# Designing a minibinder for a Bacillus heme-degrading monooxygenase

The surface this binder covered on a Bacillus heme-degrading monooxygenase combined an exposed β-strand edge, hydrophobic side chains from the sheet and a nearby helix, and a long loop bearing lysines.

Target sequence: MIIVNNQVRVEKGSADHLVKRFNKQGQVEFMEGFLGMEVWVTQQTTDYDEVTIHTRWNRKEDFVNWTKSQAFGDAHAHGKAKPEGLLKNKITYYEVQVTRPALQKKKA

Starting binder, 90 residues: SSEEEVAALARRSHEEGEVDFALVSRMSEEDRRLFLNILLYLVIRRRIAENGGVGEAEAAERARRIVESIRSLSPEDLEELLFAFLLFSQ

Backbone model:
């Protein structure tokens, strides 16, 4: 399992605008190998806001296939990609080595 | 020169997967266009090489043609494409 985090730094007060852009279903939910998305707001920042777009994939190729489908599809149809107040971003890949899922006890 | 410095910054941004958009916004329009064109070329080239089943020379040629087709876009529109690629290319 591969995780891709896009850590986005925006001007102080702008995080809500970026978060709201992800409050609805997009195209990614239908992609092969997509395992989920979360949007994180970093706590304890002072001079900027920081939002992480976190995605999980079966394989890196599945993520790359999604980026290919977005790159020349609707990419310039509207200015949805770039957040208002954008300062910096950093993209980091993680290979998941261990997963420990929550379990529910069955009643006897 | 300014051009060499801008090109070096674009290459480092691509290598590190990290883009300082605030710094880019303070560049002249000419320097912004150069930075964005170089970085888009590198991002698109890597994408084609990773998923296209083609060699580096063909990936480079396809990337050059794509960047030529978008060269006339405003710096703001180029930044939109770049962010879309960065979100999805790495």
């Amino acid at each position: 399992m591969i995780i891709v985090n896009n850590q986005v730094r925006v001007e102080k007060g702008s995080a809500d605008h970026l978060v709201k852009r992800f409050n609805k279903q997009g195209q990614v939910e239908f992609m092969e190998g997509f395992l989920g998305m979360e949007v994180w707001v970093t706590q304890q920042t002072t001079d900027y806001d920081e939002v992480t777009i976190h995605t999980r994939w079966n394989r890196k190729e599945d993520f790359v296939n999604w980026t290919k489908s977005q790159a020349f599809g609707d990419a310039h149809a509207h200015g949805k990609a770039k957040p208002e107040g954008l300062l910096k971003n950093k993209i980091t890949y993680y290979e998941v080595q261990v997963t420990r899922p929550a379990l529910q006890k069955k009643k006897a | 020169s300014s051009e060499e410095e801008v090109a070096a910054l674009a290459r480092r941004s691509h290598e590190e997967g990290e883009v300082d958009f605030a710094l880019v916004s303070r560049m002249s329009e000419e320097d912004r266009r150069l930075f964005l064109n170089i970085l888009l070329y590198l991002v698109i080239r890597r994408r084609i090489a990773e998923n296209g089943g083609v060699g580096e020379a063909e990936a480079a040629e396809r990337a050059r043609r794509i960047v030529e087709s978008i060269r006339s876009l405003s710096p703001e529109d180029l930044e939109e494409l770049l962010f879309a690629f960065l979100l999805f290319s790495q």

At the start, binder residues 16–22 made backbone hydrogen bonds along target L87–I91. The binder's fifth helix and tail lay against the sheet and loop, while its third helix reached target V64 and T67. All structures and effects here were computed, not measured, with each effect resting on a model's rating of the interface. Each trial modified the best design so far, called the reference.

1. N51Q/F83W came out ahead in the prediction and became the reference. In the fifth helix, W83 kept the phenylalanine's contacts with target V8, K82, P83 and L86, reached N89, and hydrogen-bonded to the backbone of A81. Tryptophan offers a broader ring and an NH donor, which may suit this partly polar pocket. However, binder residue 51 also shifted from target V64 to K68, so neither substitution could take sole credit.

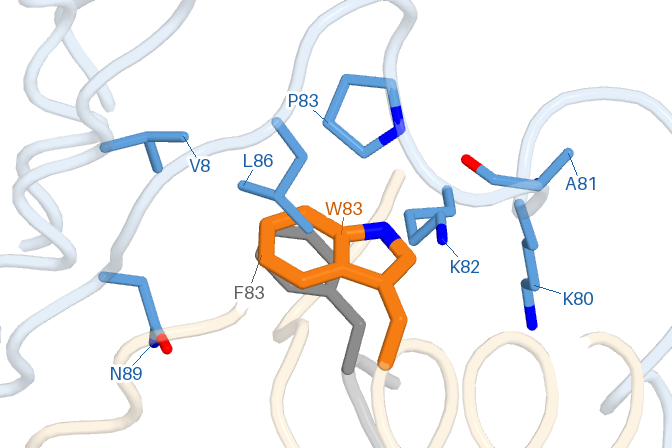
F83W near target V8, A81, P83 and L86, with the old side chain gray, the new one orange and target residues blue. Only one of the repeated predictions is pictured each time, with dashes for its possible hydrogen bonds; the discussion ignores those that don't recur across predictions.

2. D20E left predicted affinity about the same and was not kept. In the binder's short strand, aspartate already touched target K88, and the longer glutamate added a salt bridge. That lysine already paired with binder E18, perhaps making another partner redundant.

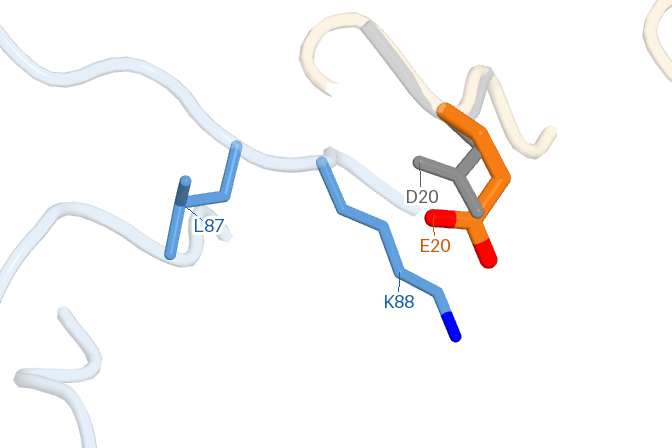
D20E beside target L87 and K88.

3. With E80M/F85Y, computed binding went down sharply. Methionine touched target A81 but gave up the glutamate's packing and backbone hydrogen bond with K82. Further along the fifth helix, tyrosine retained target A71 but lost F72. Either the lost polar anchor or the lost aromatic contact could have been responsible.

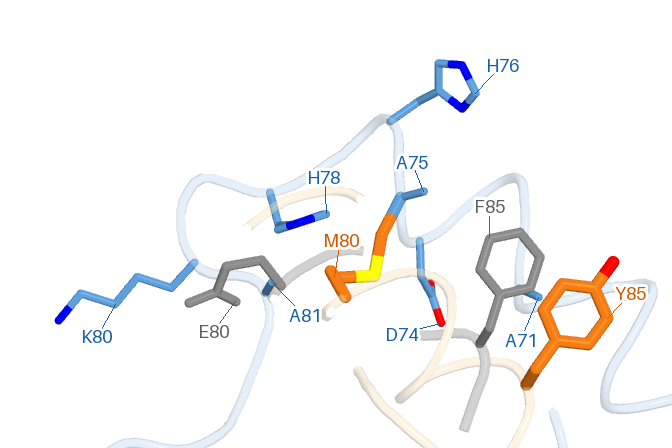
E80M/F85Y near target A71, A75 and A81.

4. Q51K/F85I was predicted to bind worse. Lysine replaced a neutral neighbour of target K68 with a like charge, while isoleucine made no lasting contact where phenylalanine had met target A71 and F72. Repulsion and lost packing were both plausible causes.

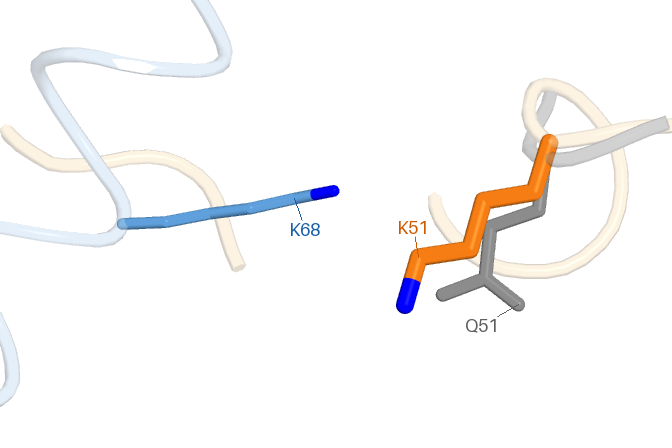
Q51K beside target K68, with the old binder superimposed on the new pose.

5. E16N/A84N made little difference to computed binding, so the reference stood. N84 hydrogen-bonded to the backbone of target K80, where alanine had made no stable contact. Meanwhile, binder residue 16 lost its backbone hydrogen bond with target K90, and binder W83 lost touch with target N89. Gains and losses may have cancelled.

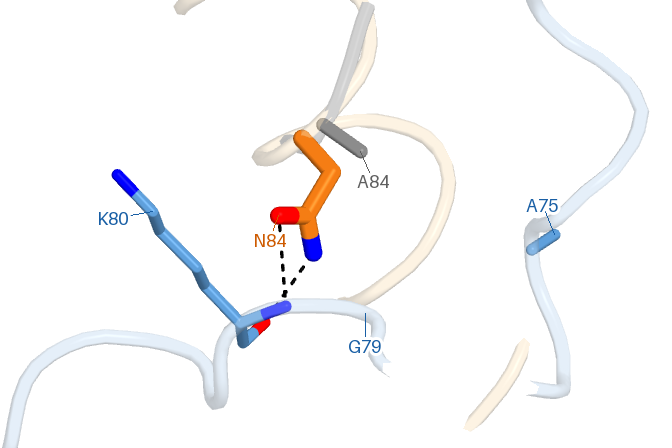
A84N near target A75, G79 and K80.

6. Predicted affinity increased with S25R/E80D/A84N, and all three substitutions were carried forward. In the second helix, arginine reached the backbone of target L86, which serine had not engaged. D80 preserved the hydrogen bond to the backbone of target K82 and formed a salt bridge with that lysine, as binder E79 lost its own. N84 lay against target G79 and bonded to the K80 backbone. These polar groups appeared well matched to the loop, though their contributions were not separated.

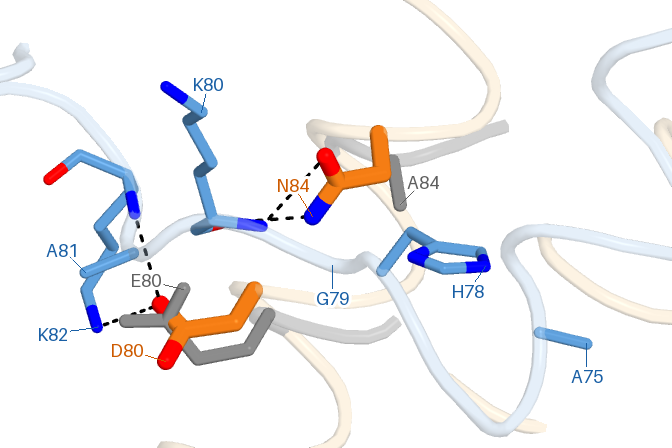
E80D and A84N alongside target G79, K80, A81 and K82.

7. G17M/N84Y came out level in the prediction and was set aside. Methionine added packing against target I91 while preserving the backbone pairing. Tyrosine exchanged the asparagine's hydrogen bond with target K80 for one with Q70, and also touched A75. Elsewhere, binder F21 and F88 lost some packing, possibly offsetting any benefit.

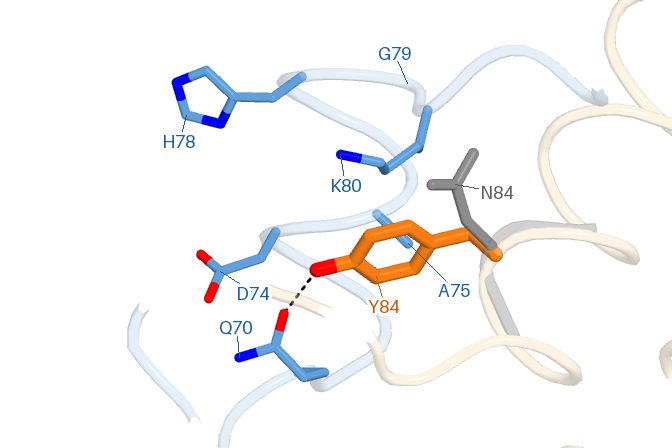
N84Y among target Q70, A75 and K80.

8. D80T/N84Q/F88N was expected to reduce affinity. Threonine only grazed the loop, losing the aspartate's salt bridge and hydrogen bond with target K82, whereas glutamine maintained the bond to target K80. In the binder's tail, residue 88 left target F63, W66, T67 and I91 for Q70. The decline was consistent with a need for an acid at binder position 80, as in trial 3, but did not establish it.

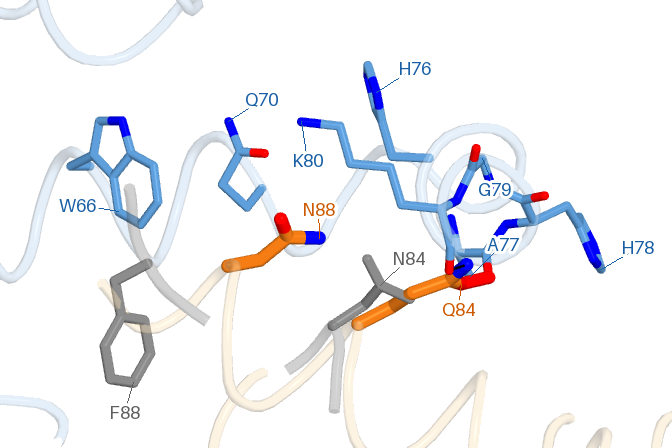
F88N and N84Q near target W66, Q70 and K80.

9. F21Y had no clear effect on predicted affinity and was not adopted. In the second helix, either ring rested on target L86 and L87, and the backbone bond to L87 persisted. The added hydroxyl found no hydrogen-bond partner on the target, which may explain the indifference.

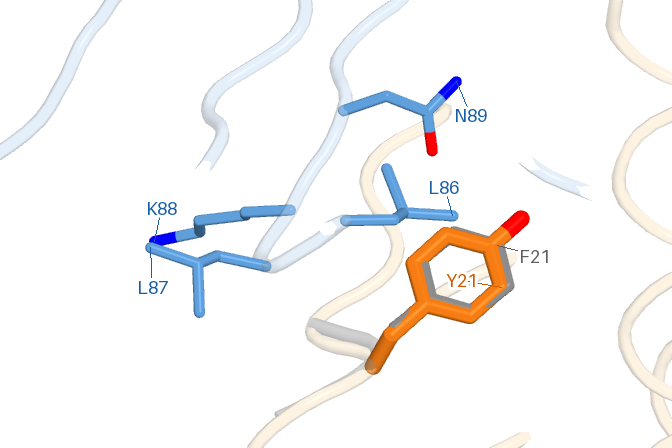
F21Y beside target L86 and L87.

10. Computed binding held steady with L86M, leaving the reference unchanged. Methionine covered target I91 as the binder's leucine had, although a backbone hydrogen bond to target N6 disappeared. Either hydrophobic side chain seemed adequate for this patch of sheet.

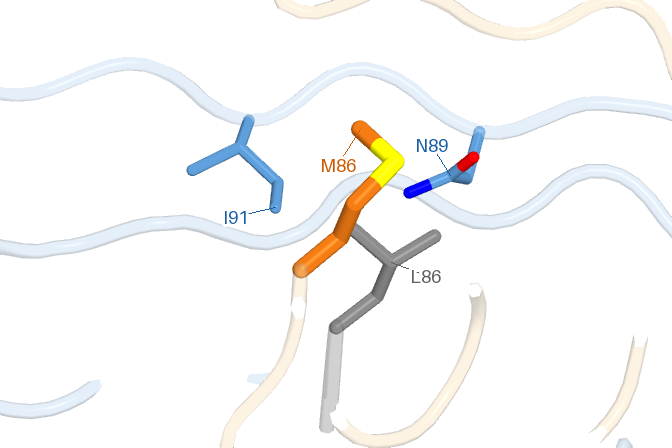
Binder L86M next to target N89 and I91.

11. F21Y/F88G was predicted to bind about as well as the reference, which stayed in place. Tyrosine again reproduced the contacts of binder F21. Glycine gave up the ring's packing on target F63, T67 and I91, while binder W83 and L87 picked up target N89 and N6, respectively. The tail's aromatic ring apparently mattered less than its contacts suggested.

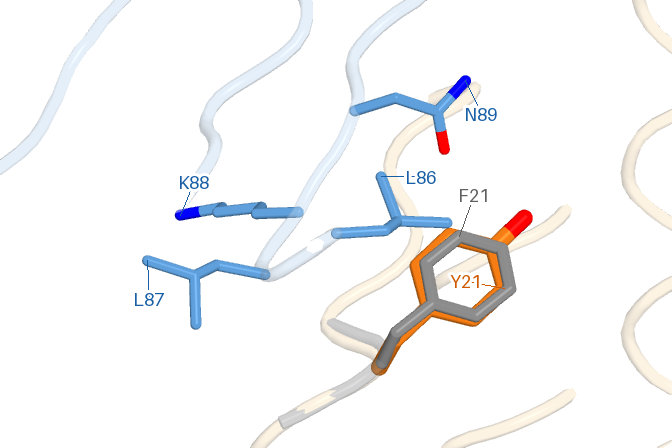
F21Y with target L86, L87, K88 and N89.

12. E18Y/V19A/D80N came out behind in the prediction. Tyrosine lost the glutamate's salt bridges to target K88 and K90, while alanine preserved the backbone pairing with N89. Asparagine kept the hydrogen bond to target K82 but could not form its salt bridge. Removing acids from this lysine-rich surface was a likely cause, even though binder E79 regained its bridge to target K82.

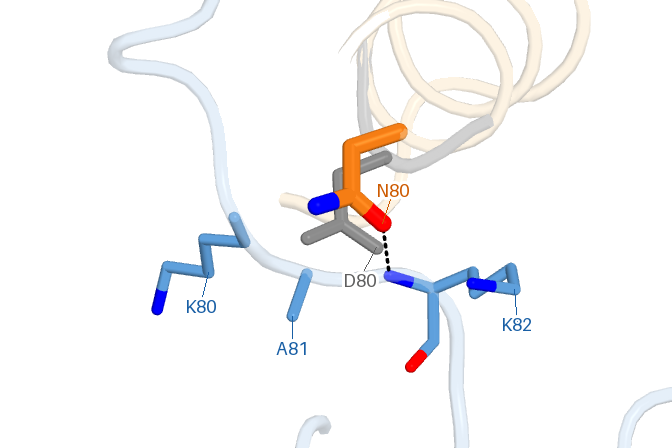
D80N near target K80, A81 and K82.

13. G17N was expected to enhance affinity and became the new reference. In the loop before the binder's strand, asparagine retained glycine's backbone bond to target I91 and added side-chain packing there. That packing, or a less flexible loop, may have helped. Methionine had made similar contacts in trial 7 without a gain, but N84Y could have masked its effect.

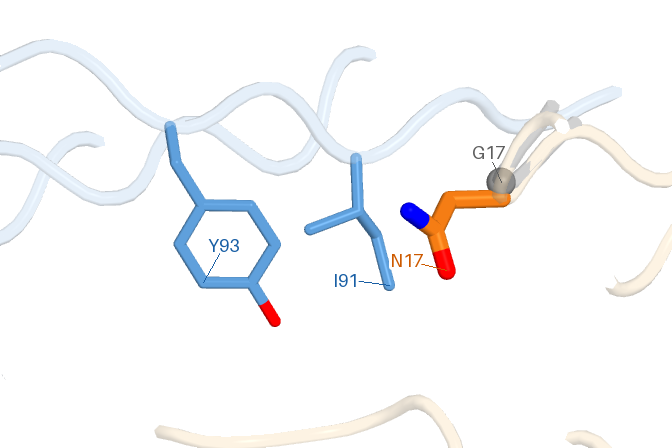
G17N beside target I91 and Y93.

14. F88G, this time alone, left computed binding essentially unchanged and was not retained. Phenylalanine had contacted target V4, F63, T67 and I91, with a backbone hydrogen bond to W66, whereas glycine merely brushed Q70. Binder L87 gained contact with target N6, but the contacts did not explain why so large a loss was tolerated.

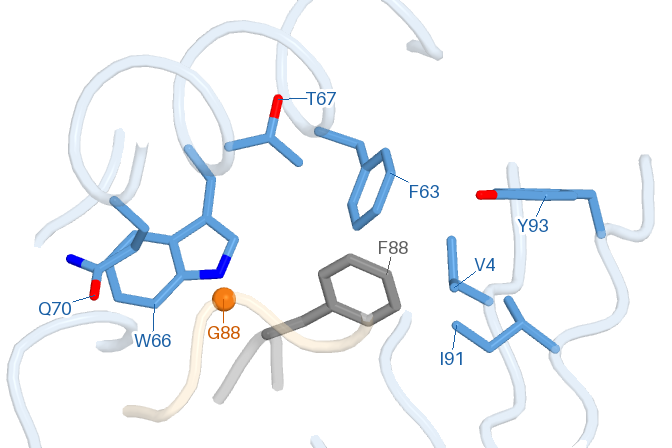
F88G among target V4, F63, W66, T67 and I91.

15. S89G finished roughly even with the reference in the prediction and was dropped. Serine had touched target M37, while glycine only skimmed W66. This tail contact probably contributed little.

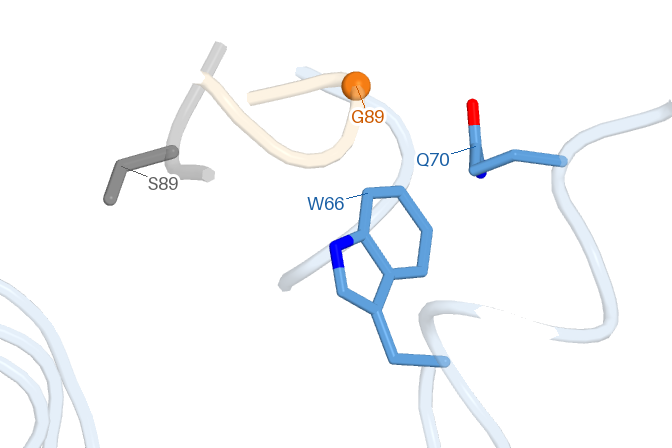
S89G near target W66 and Q70, with the old binder superimposed on the new pose.

16. Predicted affinity decreased steeply with N17T/R25Y/E79K. Threonine kept the contacts with target I91 and added a hydrogen bond, but tyrosine lost the arginine's bond to the backbone of target L86. Binder residue 79, now positively charged, lost contact with target K82, and the salt bridge from binder E18 to target K90 also vanished. Charge reversal and the missing arginine were plausible causes, though no substitution was tested alone.

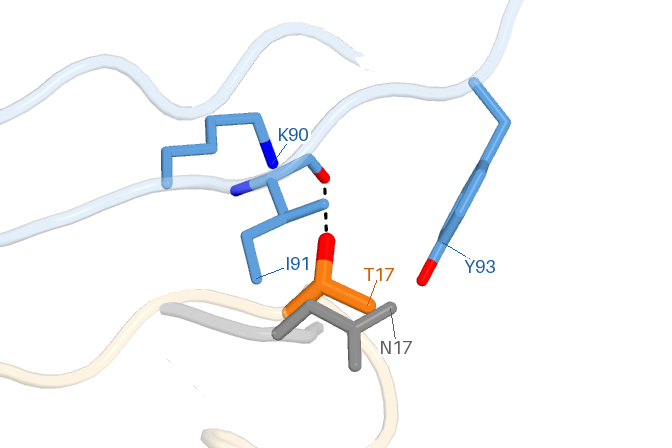
N17T near target K90, I91 and Y93.

The best design came from trial 13. It carried G17N/S25R/N51Q/E80D/F83W/A84N and was predicted to bind far better than the starting binder.

Final binder: SSEEEVAALARRSHEENEVDFALVRRMSEEDRRLFLNILLYLVIRRRIAEQGGVGEAEAAERARRIVESIRSLSPEDLEDLLWNFLLFSQ

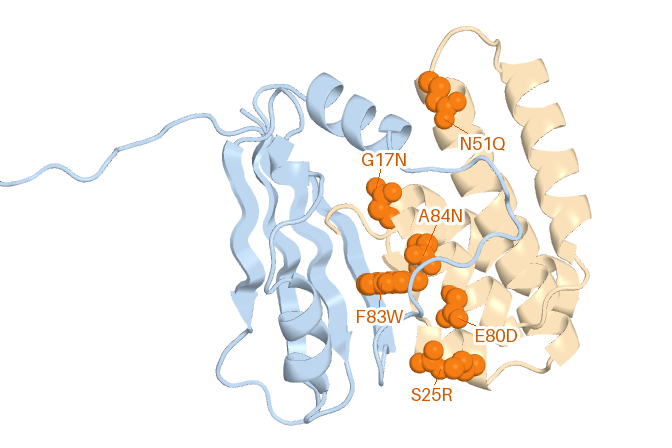
The final complex, with the target pale blue, the binder pale orange and side chains that differ from the start shown as orange spheres.

Along the target's exposed strand, the predictions favored backbone pairing through binder residues 16–22, with E18 facing target K88 and K90. Asparagine at binder position 17 was the only substitution to improve computed binding by itself.

Against the target's loop and sheet, the favored binder combined acids at 79 and 80 near target K82, a large aromatic at 83, and phenylalanine at 85 against target F72. It also used R25 and N84 to hydrogen-bond to the target's backbone, and neutral Q51 beside target K68. These preferences came from grouped substitutions, so each remains tentative.

The predictions argued against combinations that removed the binder's acids at 18 or 80, placed lysines near the target's own, or replaced F85. Binder positions 20, 21 and 86 accepted conservative changes, and tail positions 88 and 89 each tolerated glycine. Overall, the predictions favored a binder that paired with the strand edge, met the lysines with acids, and set the aromatic rings of its fifth helix against the target's hydrophobic patches.